The target was a DUF4304 domain-containing protein from Roseburia inulinivorans, possibly a single domain of the full protein. Its site was largely helical, with hydrophobic side chains set among lysines and glutamates.

Target sequence: MNNTEFKKIVQEITSKYGFMYCKKNYYYNSDKIIVVINLQKSNFDNSYYINYGFYVKDIHNDLQYPKNNECDITGRFLNETNKGIYQLDTMNAEELVVSLEKNILNSTTVSPIT

Starting antibody Fv: VH: QVQLQESGPGLVKPSETLSLTCTVSGGSISRQFYDWGWIRQPPGKGLEWIGSIFNLRKTTYNPSLKSRVTISVDTSKNQFSLKMNSMTAADTAVYYCARLQSGPGLSPSGDSDYDKDYWGQGTLVTVSS VL: QSALTQPPSVSGAPGQRVAISCTGSSANPGSLIIFHWYQQLPRTAPKLLIYGFGRRASGVPDRFSGSQSGTSASLVITGLQPEDEADYFCQSLDIFSNVRVFGTGTKVTVL

The predicted pose of the binder on its target:
């Protein structure tokens, strides 16, 4: 797939799960945390890294739009082969959607009770 | 176990508004990222999706029905509802409420709660002149 | 939006293979479609069989399989059993718009 298709799918799926695009990042803002998603294009090939971060509001209260390096916990989305890279030349739309929904649900389904 | 139950009148006069309520038990309607929908089936005919609300935030309607349908949620009663205006004999059907599977799924075996559907028993609504 | 087209009926003897087609019209540009399959026994609510990109729902035997390509999908039942006699509906889900469309339905008869 190409960059335009990749970004469109990321935009549509993040929007489905309540993320808003702002300041070149995708933000899910809840009562207790902010989840940040950042798309990082590789300089060497046709690949992306999908970086995520958790910003814990209770210990900060200072930032509305934290960058990944300002988050308390960070990581990368894993593709369907458990690698932290999305190689556009070998990936189709179905694989991307499956991976995005799995990773987003894992990062946003924090129960407010537990 | 999540259970859904439709309630409302079984008989509606032509041109009037249908109002149905779905009561959810064994689970919270407020849990994130579920799709709560209405589906109908005329007697002896096929299924038609009416509309649904995803994550209690995004309501989507069947384009052919959109002008006369409203879906709403009452989180305090753990319920969601359907209103359909301008009923005609063609709207006579069994009406189902459901929590619909809404993505590619999380589990190969289908065991995740996000991989499951739950449907009510259905309620017959007759539009009689 | 037109319903998805399915054959009105298919039949097979026990142990045989049957296939049900589900054909849509042109998809909107840039949309991504998932096909679900439902089984409906007489006077009961539909039951999810296949969801996503061909995953089986919990408790569904592996003789049921689904596949899709573009705006079309297929449900295959191998080793046909008497209890498989039912109505079968495909459903498309546009994951971007959240619009769902049911197919016209197929009655499976076990001979």
């Amino acid at each position: 797939m190409n960059n335009t298709e990749f970004k469109k799918i990321v935009q549509e799926i993040t929007s489905k799960y309540g993320f808003m695009y702002c300041k070149k990042n995708y933000y899910y803002n809840s009562d207790k945390i902010i989840v940040v998603i950042n798309l990082q294009k590789s300089n060497f090939d046709n690949s992306y890294y999908i970086n995520y971060g958790f910003y814990v509001k209770d210990i900060h209260n200072d930032l509305q739009y934290p960058k990944n390096n300002e988050c308390d916990i960070t990581g990368r989305f894993l593709n369907e082969t458990n690698k932290g890279i999305y190689q556009l030349d070998t990936m189709n739309a179905e694989e991307l959607v499956v991976s995005l929904e799995k990773n987003i649900l894992n990062s946003t389904t924090v129960s407010p009770i537990t | 176990q999540v259970q859904l139950q439709e309630s409302g009148p079984g008989l509606v006069k032509p041109s009037e508004t249908l109002s149905l309520t779905c009561t959810v038990s064994g689970g919270s309607i407020s849990r994130q990222f579920y799709d709560w929908g209405w589906i109908r089936q005329p007697p002896g005919k096929g299924l038609e999706w009416i509309g649904s609300i995803f994550n209690l935030r995004k309501t989507t309607y069947n384009p052919s029905l959109k002008s006369r349908v409203t879906i709403s949620v009452d989180t305090s009663k753990n319920q969601f509802s359907l209103k359909m205006n301008s009923m005609t004999a063609a709207d006579t059907a069994v009406y189902y409420c459901a929590r619909l599977q809404s993505g590619p799924g999380l589990s190969p075996s289908g065991d995740s709660d996000y991989d499951k559907d739950y449907w009510g028993q259905g309620t017959l609504v007759t539009v009689s002149s | 939006q037109s319903a998805l087209t399915q054959p009105p009926s298919v039949s097979g003897a026990p142990g045989q293979r049957v296939a049900i087609s589900c054909t849509g019209s042109s998809a909107n540009p840039g949309s991504l479609i998932i096909f679900h399959w439902y089984q409906q026994l007489p006077r009961t609510a539909p039951k999810l069989l296949i969801y996503g990109f061909g995953r089986r729902a919990s408790g569904v035997p592996d003789r049921f399989s689904g596949s899709q390509s573009g705006t079309s999908a297929s449900l295959v039942i191998t080793g046909l059993q008497p209890e498989d006699e039912a109505d079968y509906f495909c459903q498309s889900l546009d994951i971007f718009s959240n619009v769902r469309v049911f197919g016209t339905g197929t009655k499976v008869t076990v001979l």

All structures and binding outcomes described here were computed rather than measured. Binder residues carry the prefix H: (heavy chain) or L: (light chain), target residues carry none, and numbering is sequential along each chain.

Step 1 introduced L:L32E, L:F53H and L:F96Y into the starting design, and predicted binding was greatly reduced. The original light-chain residues had packed against V97 (L:L32), E94 and V98 (L:F53), and E12 and I13 (L:F96). The variant could not be placed reliably. More polar side chains may have suited this partly hydrophobic, partly acidic surface poorly.

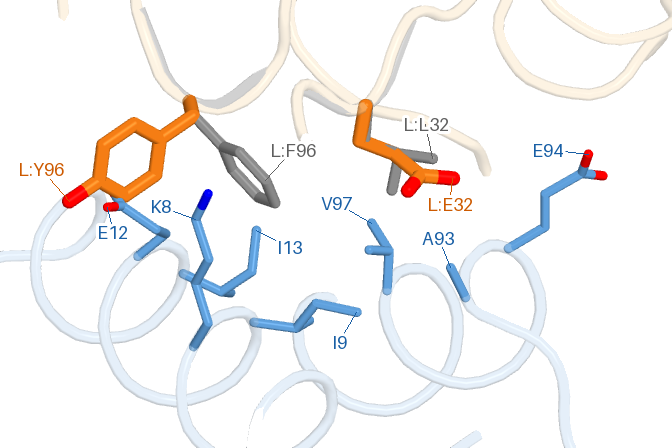
L:F96Y and L:L32E on the earlier pose near E12, I13 and V97, with old side chains gray, new ones orange and target residues blue. These views use one predicted model apiece and draw its polar contacts as dashes; some don't hold up in repeat predictions, and the text doesn't count them.

Step 2 paired H:R57I with L:R55L and ranked far lower. The arginines, in CDR-H2 and CDR-L2, had only grazed G18 and V98, respectively. No dependable pose emerged, and such marginal contacts did not explain the loss.

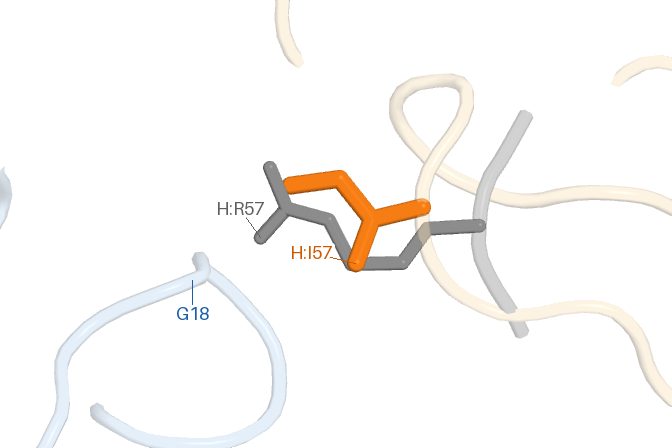
H:R57I beside G18.

In step 3, H:F33L, H:L106H and H:Y114K made the modelled interaction much weaker. H:F33 in CDR-H1 had lain against Y17, Y28, L105, T108 and T109. In CDR-H3, H:L106 had packed on K102 and L105, and H:Y114 on L105. The variant's pose was uncertain, plausibly because the hydrophobic cover around L105 had become smaller and more polar.

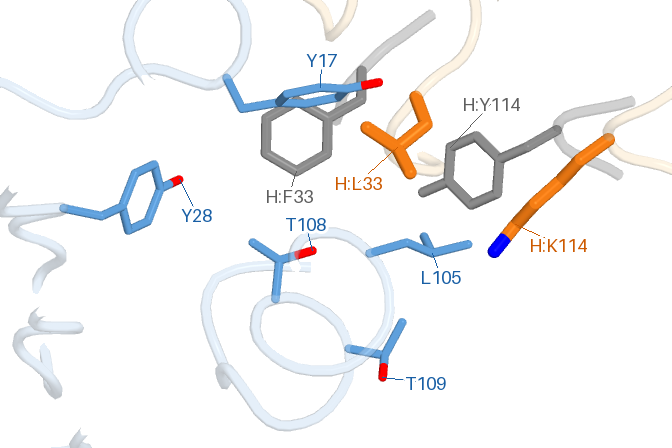
H:F33L and H:Y114K with Y17, Y28, L105, T108 and T109.

Step 4, L:F53Y, was favored by the calculation and became the running best. The CDR-L2 tyrosine packed on E94 and V98 as phenylalanine had, and its hydroxyl may have suited this polar edge. Elsewhere, H:F33 reached I104 and H:P108 reached L105, while L:L32 left V97.

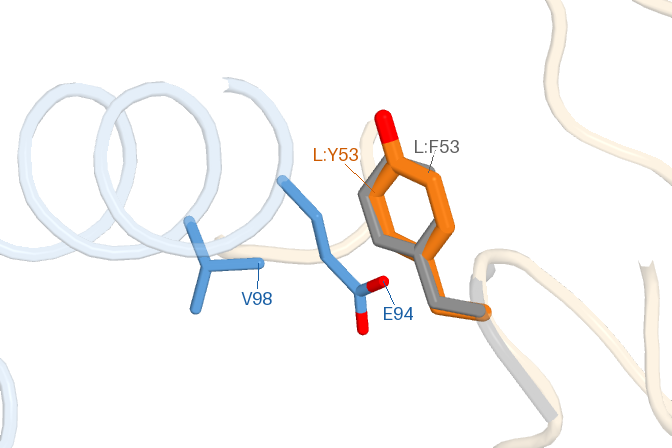
L:F53Y with E94 and V98.

Step 5 combined H:P104N with L:R55V, and the variant ranked far lower. The CDR-H3 proline had rested on V97, V98 and E101, whereas L:R55 had only brushed V98. No reliable pose remained. Asparagine may have fitted poorly against the valines, although this was also another setback involving loss of L:R55.

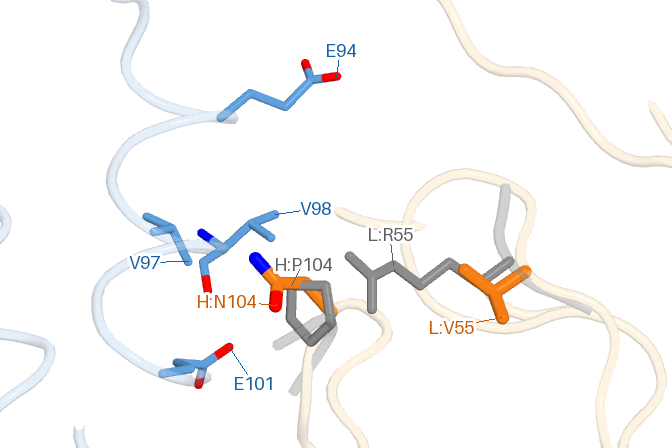
H:P104N and L:R55V with E94, V97, V98 and E101.

With L:N98W in step 6, predicted binding was reduced. The CDR-L3 asparagine had scarcely reached K16, while tryptophan packed on it and hydrogen-bonded to E12. However, H:F33 lost I104, H:F54 lost Y17, H:G105 lost a backbone hydrogen bond to E101, and L:R55 came near the like-charged K102. The bulky ring apparently bought local contacts at the heavy chain's expense.

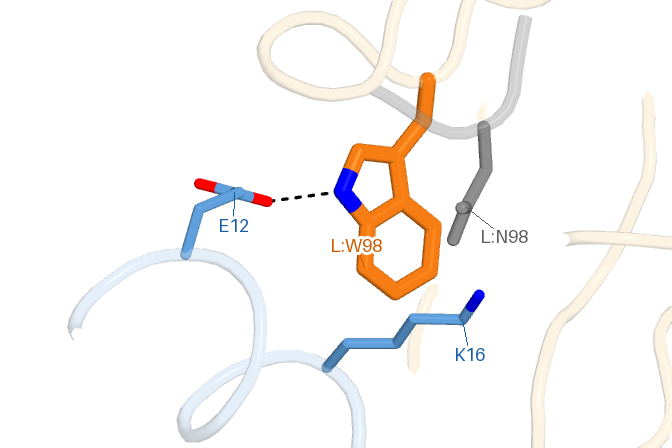
L:N98W with E12 and K16.

Step 7, L:I95L with L:V99L, left predicted binding essentially unchanged and was not retained. In CDR-L3, L:I95 had packed on V97 and made a backbone hydrogen bond to K16, but leucine only skimmed these residues and I13. L:99 made no lasting contact in either form. New packing of H:L106 on E101 and K102 may have offset losses at Y17, I104 and L105.

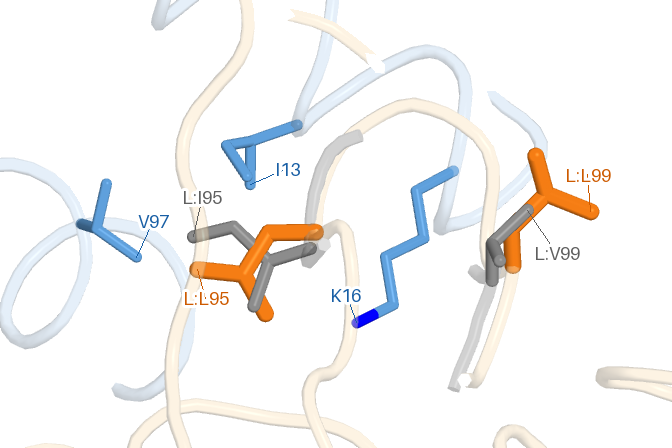
L:I95L and L:V99L with I13, K16 and V97.

H:G105R, in step 8, was strongly disfavored by the calculation. The CDR-H3 glycine had hydrogen-bonded through its backbone to E101 and to the backbone of K102. Arginine hardly touched E101, despite its opposite charge. H:L106 also lost Y17 and L105, and L:I95 lost its bond to K16. The loop probably needed glycine's small size or flexibility to approach the helix.

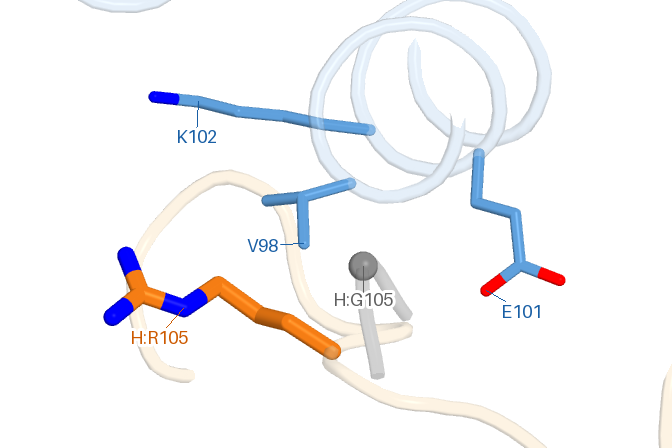
H:G105R with V98, E101 and K102.

Step 9 introduced H:S102A, H:P104A and L:I34V, which improved predicted binding and were carried forward together. H:A102 preserved the serine's backbone hydrogen bond to K16. H:A104 exchanged proline's packing on V97, V98 and E101 for a backbone hydrogen bond to E101, perhaps because alanine has the amide hydrogen that proline lacks. L:34 stayed out of steady contact, and L:I95 left V97. No mutation could be credited individually.

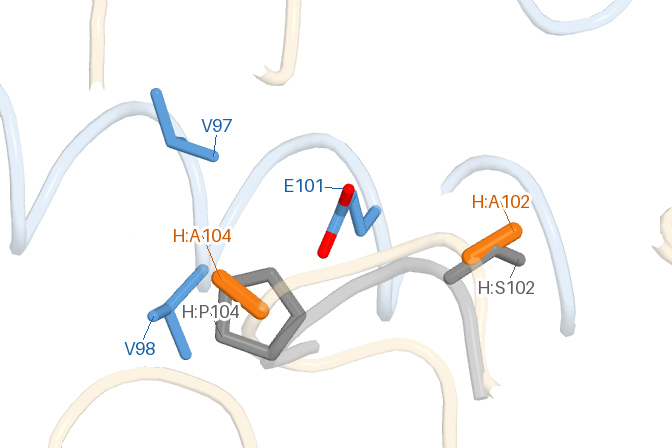
H:P104A and H:S102A with V97, V98 and E101.

The modelled interaction became much weaker with H:F54P in step 10. This CDR-H2 phenylalanine had packed on K16 and Y17, and the variant had no trustworthy pose. Proline removed the aromatic surface and may also have distorted the loop.

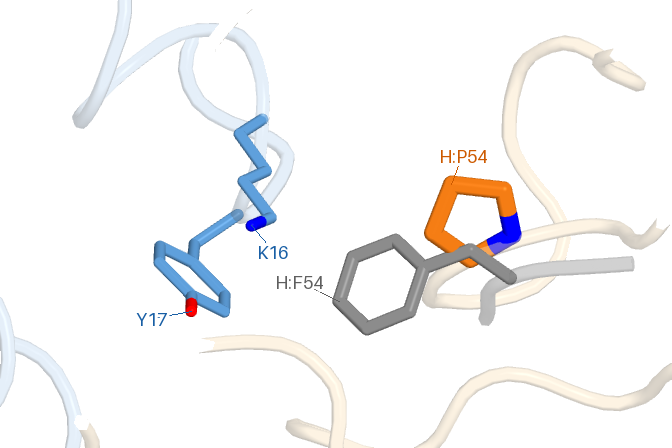
H:F54P with K16 and Y17.

Step 11, H:L106I, ranked lower. Leucine had packed on Y17 and made a backbone hydrogen bond to E101, whereas isoleucine merely grazed K102. H:Y114 lost L105, although H:P108 gained N106. Branching closer to the backbone probably altered how CDR-H3 lay.

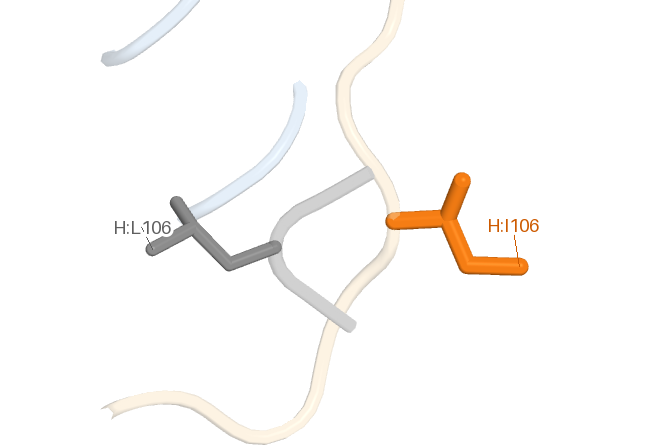
H:L106I, with the old binder laid onto the new pose and no target residue close enough to draw.

In step 12, H:F33Y with L:Y53R reduced predicted binding. H:Y33 added hydrogen bonds to T108 and the Y17 backbone and kept most of the phenylalanine's packing, but not that on Y28. L:R53 formed a salt bridge with E94 but gave up V98. The new polar bonds seemingly did not repay the lost packing, though the mutations were not separated.

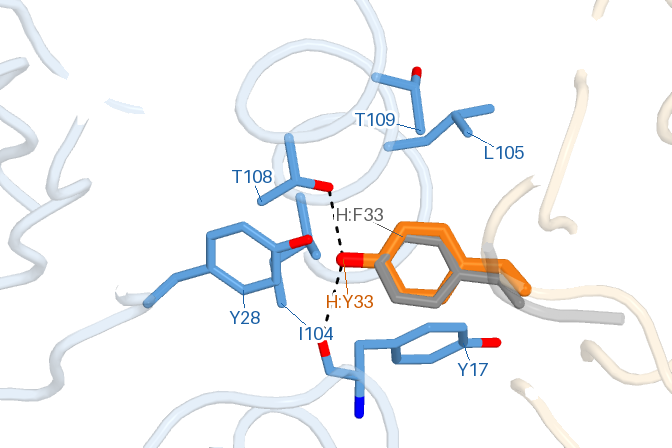
H:F33Y with Y17, Y28, I104, L105, T108 and T109.

Step 13 paired H:K58T with L:I95L, ranked higher and became the running best. H:58 in CDR-H2 had no steady target contact before or after, and L:L95 kept the isoleucine's backbone hydrogen bond to K16. The contacts did not account for the gain, and L:I95L had brought no benefit in the different setting of step 7.

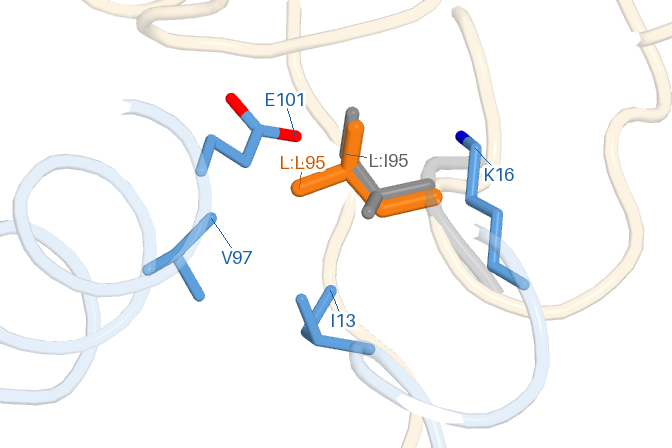
L:I95L with I13, K16, V97 and E101.

Predicted binding was about the same after H:G103K in step 14, and the mutation was not kept. The CDR-H3 glycine had lightly touched Y17 and E101, while lysine packed on E101 and L105. H:P108 and H:Y114 also gained packing. These gains may have been cancelled as H:L106 lost Y17 and its bond to E101, and L:L95 lost its bond to K16.

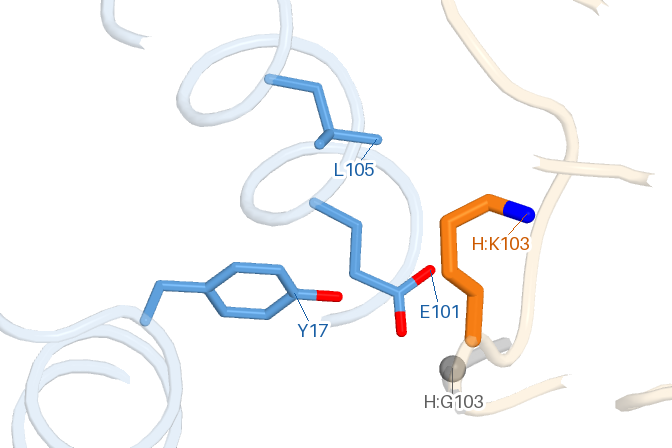
H:G103K with Y17, E101 and L105.

Step 15, H:A104W, was heavily disfavored by the calculation. Alanine had made a backbone hydrogen bond to E101, and the variant could not be positioned with confidence. A site that had accommodated proline and alanine probably lacked room for an indole ring.

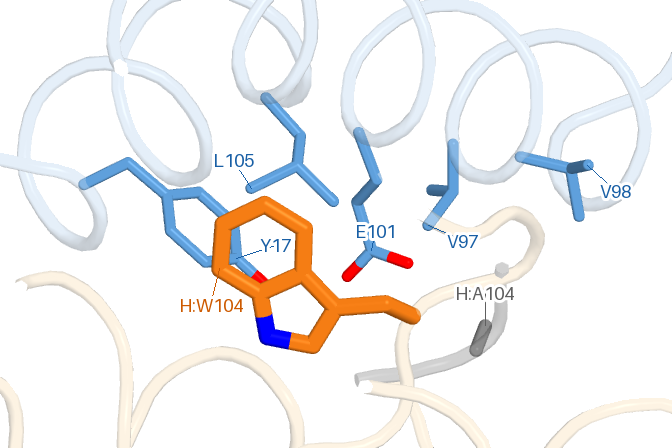
H:A104W on the earlier pose with Y17, V97, V98, E101 and L105.

In step 16, L:F96K ranked level with the running best and was not adopted. The CDR-L3 phenylalanine had packed on I9, E12 and I13. Lysine kept only E12, with which it also formed a salt bridge. L:L32 moved from A93 to I13 and V97, perhaps compensating, while H:L106 lost its bond to E101.

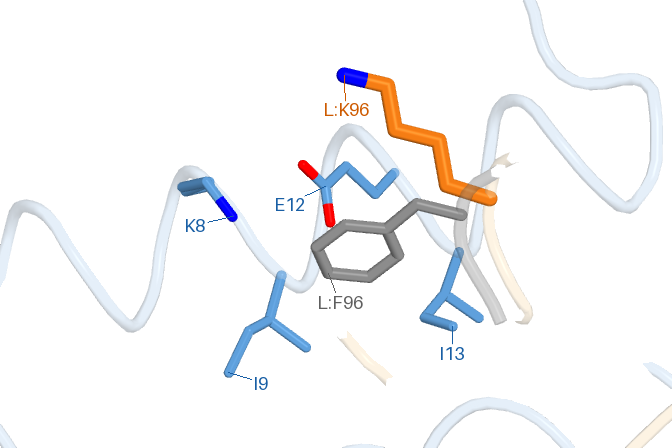
L:F96K with K8, I9, E12 and I13.

The best design overall came from step 13 and carried H:K58T, H:S102A, H:P104A, L:I34V, L:F53Y and L:I95L. It ranked far higher than the start, with a confidently predicted interface.

Final design: VH: QVQLQESGPGLVKPSETLSLTCTVSGGSISRQFYDWGWIRQPPGKGLEWIGSIFNLRTTTYNPSLKSRVTISVDTSKNQFSLKMNSMTAADTAVYYCARLQAGAGLSPSGDSDYDKDYWGQGTLVTVSS VL: QSALTQPPSVSGAPGQRVAISCTGSSANPGSLIVFHWYQQLPRTAPKLLIYGYGRRASGVPDRFSGSQSGTSASLVITGLQPEDEADYFCQSLDLFSNVRVFGTGTKVTVL

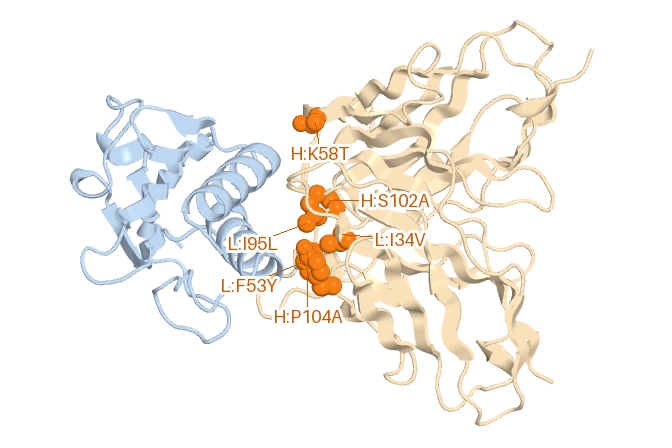
The whole final complex, with the target pale blue, the binder pale orange and side chains differing from the start as orange spheres.

For this target, the predictions favored aromatic and hydrophobic cover around Y17 and L105. H:F33 spanned Y17, Y28, I104, L105, T108 and T109, H:F54 lay on K16 and Y17, and H:L106, H:P108 and H:Y114 gathered on L105. The light chain did best with tyrosine at L:53, against E94 and V98, while L:96 tolerated either phenylalanine on I9 and I13 or lysine paired with E12.

The favored design engaged charged residues largely through its backbone: H:A104, H:G105 and H:L106 bonded to E101, H:A102 and L:L95 to K16, and L:G30 to K8. This appeared to call for small residues at H:104 and H:105, and leucine rather than isoleucine at H:106. The predictions argued against bulk at H:104, H:105 and L:98, against proline at H:54 and, less certainly, against replacing L:R55 or trading established packing for new polar bonds.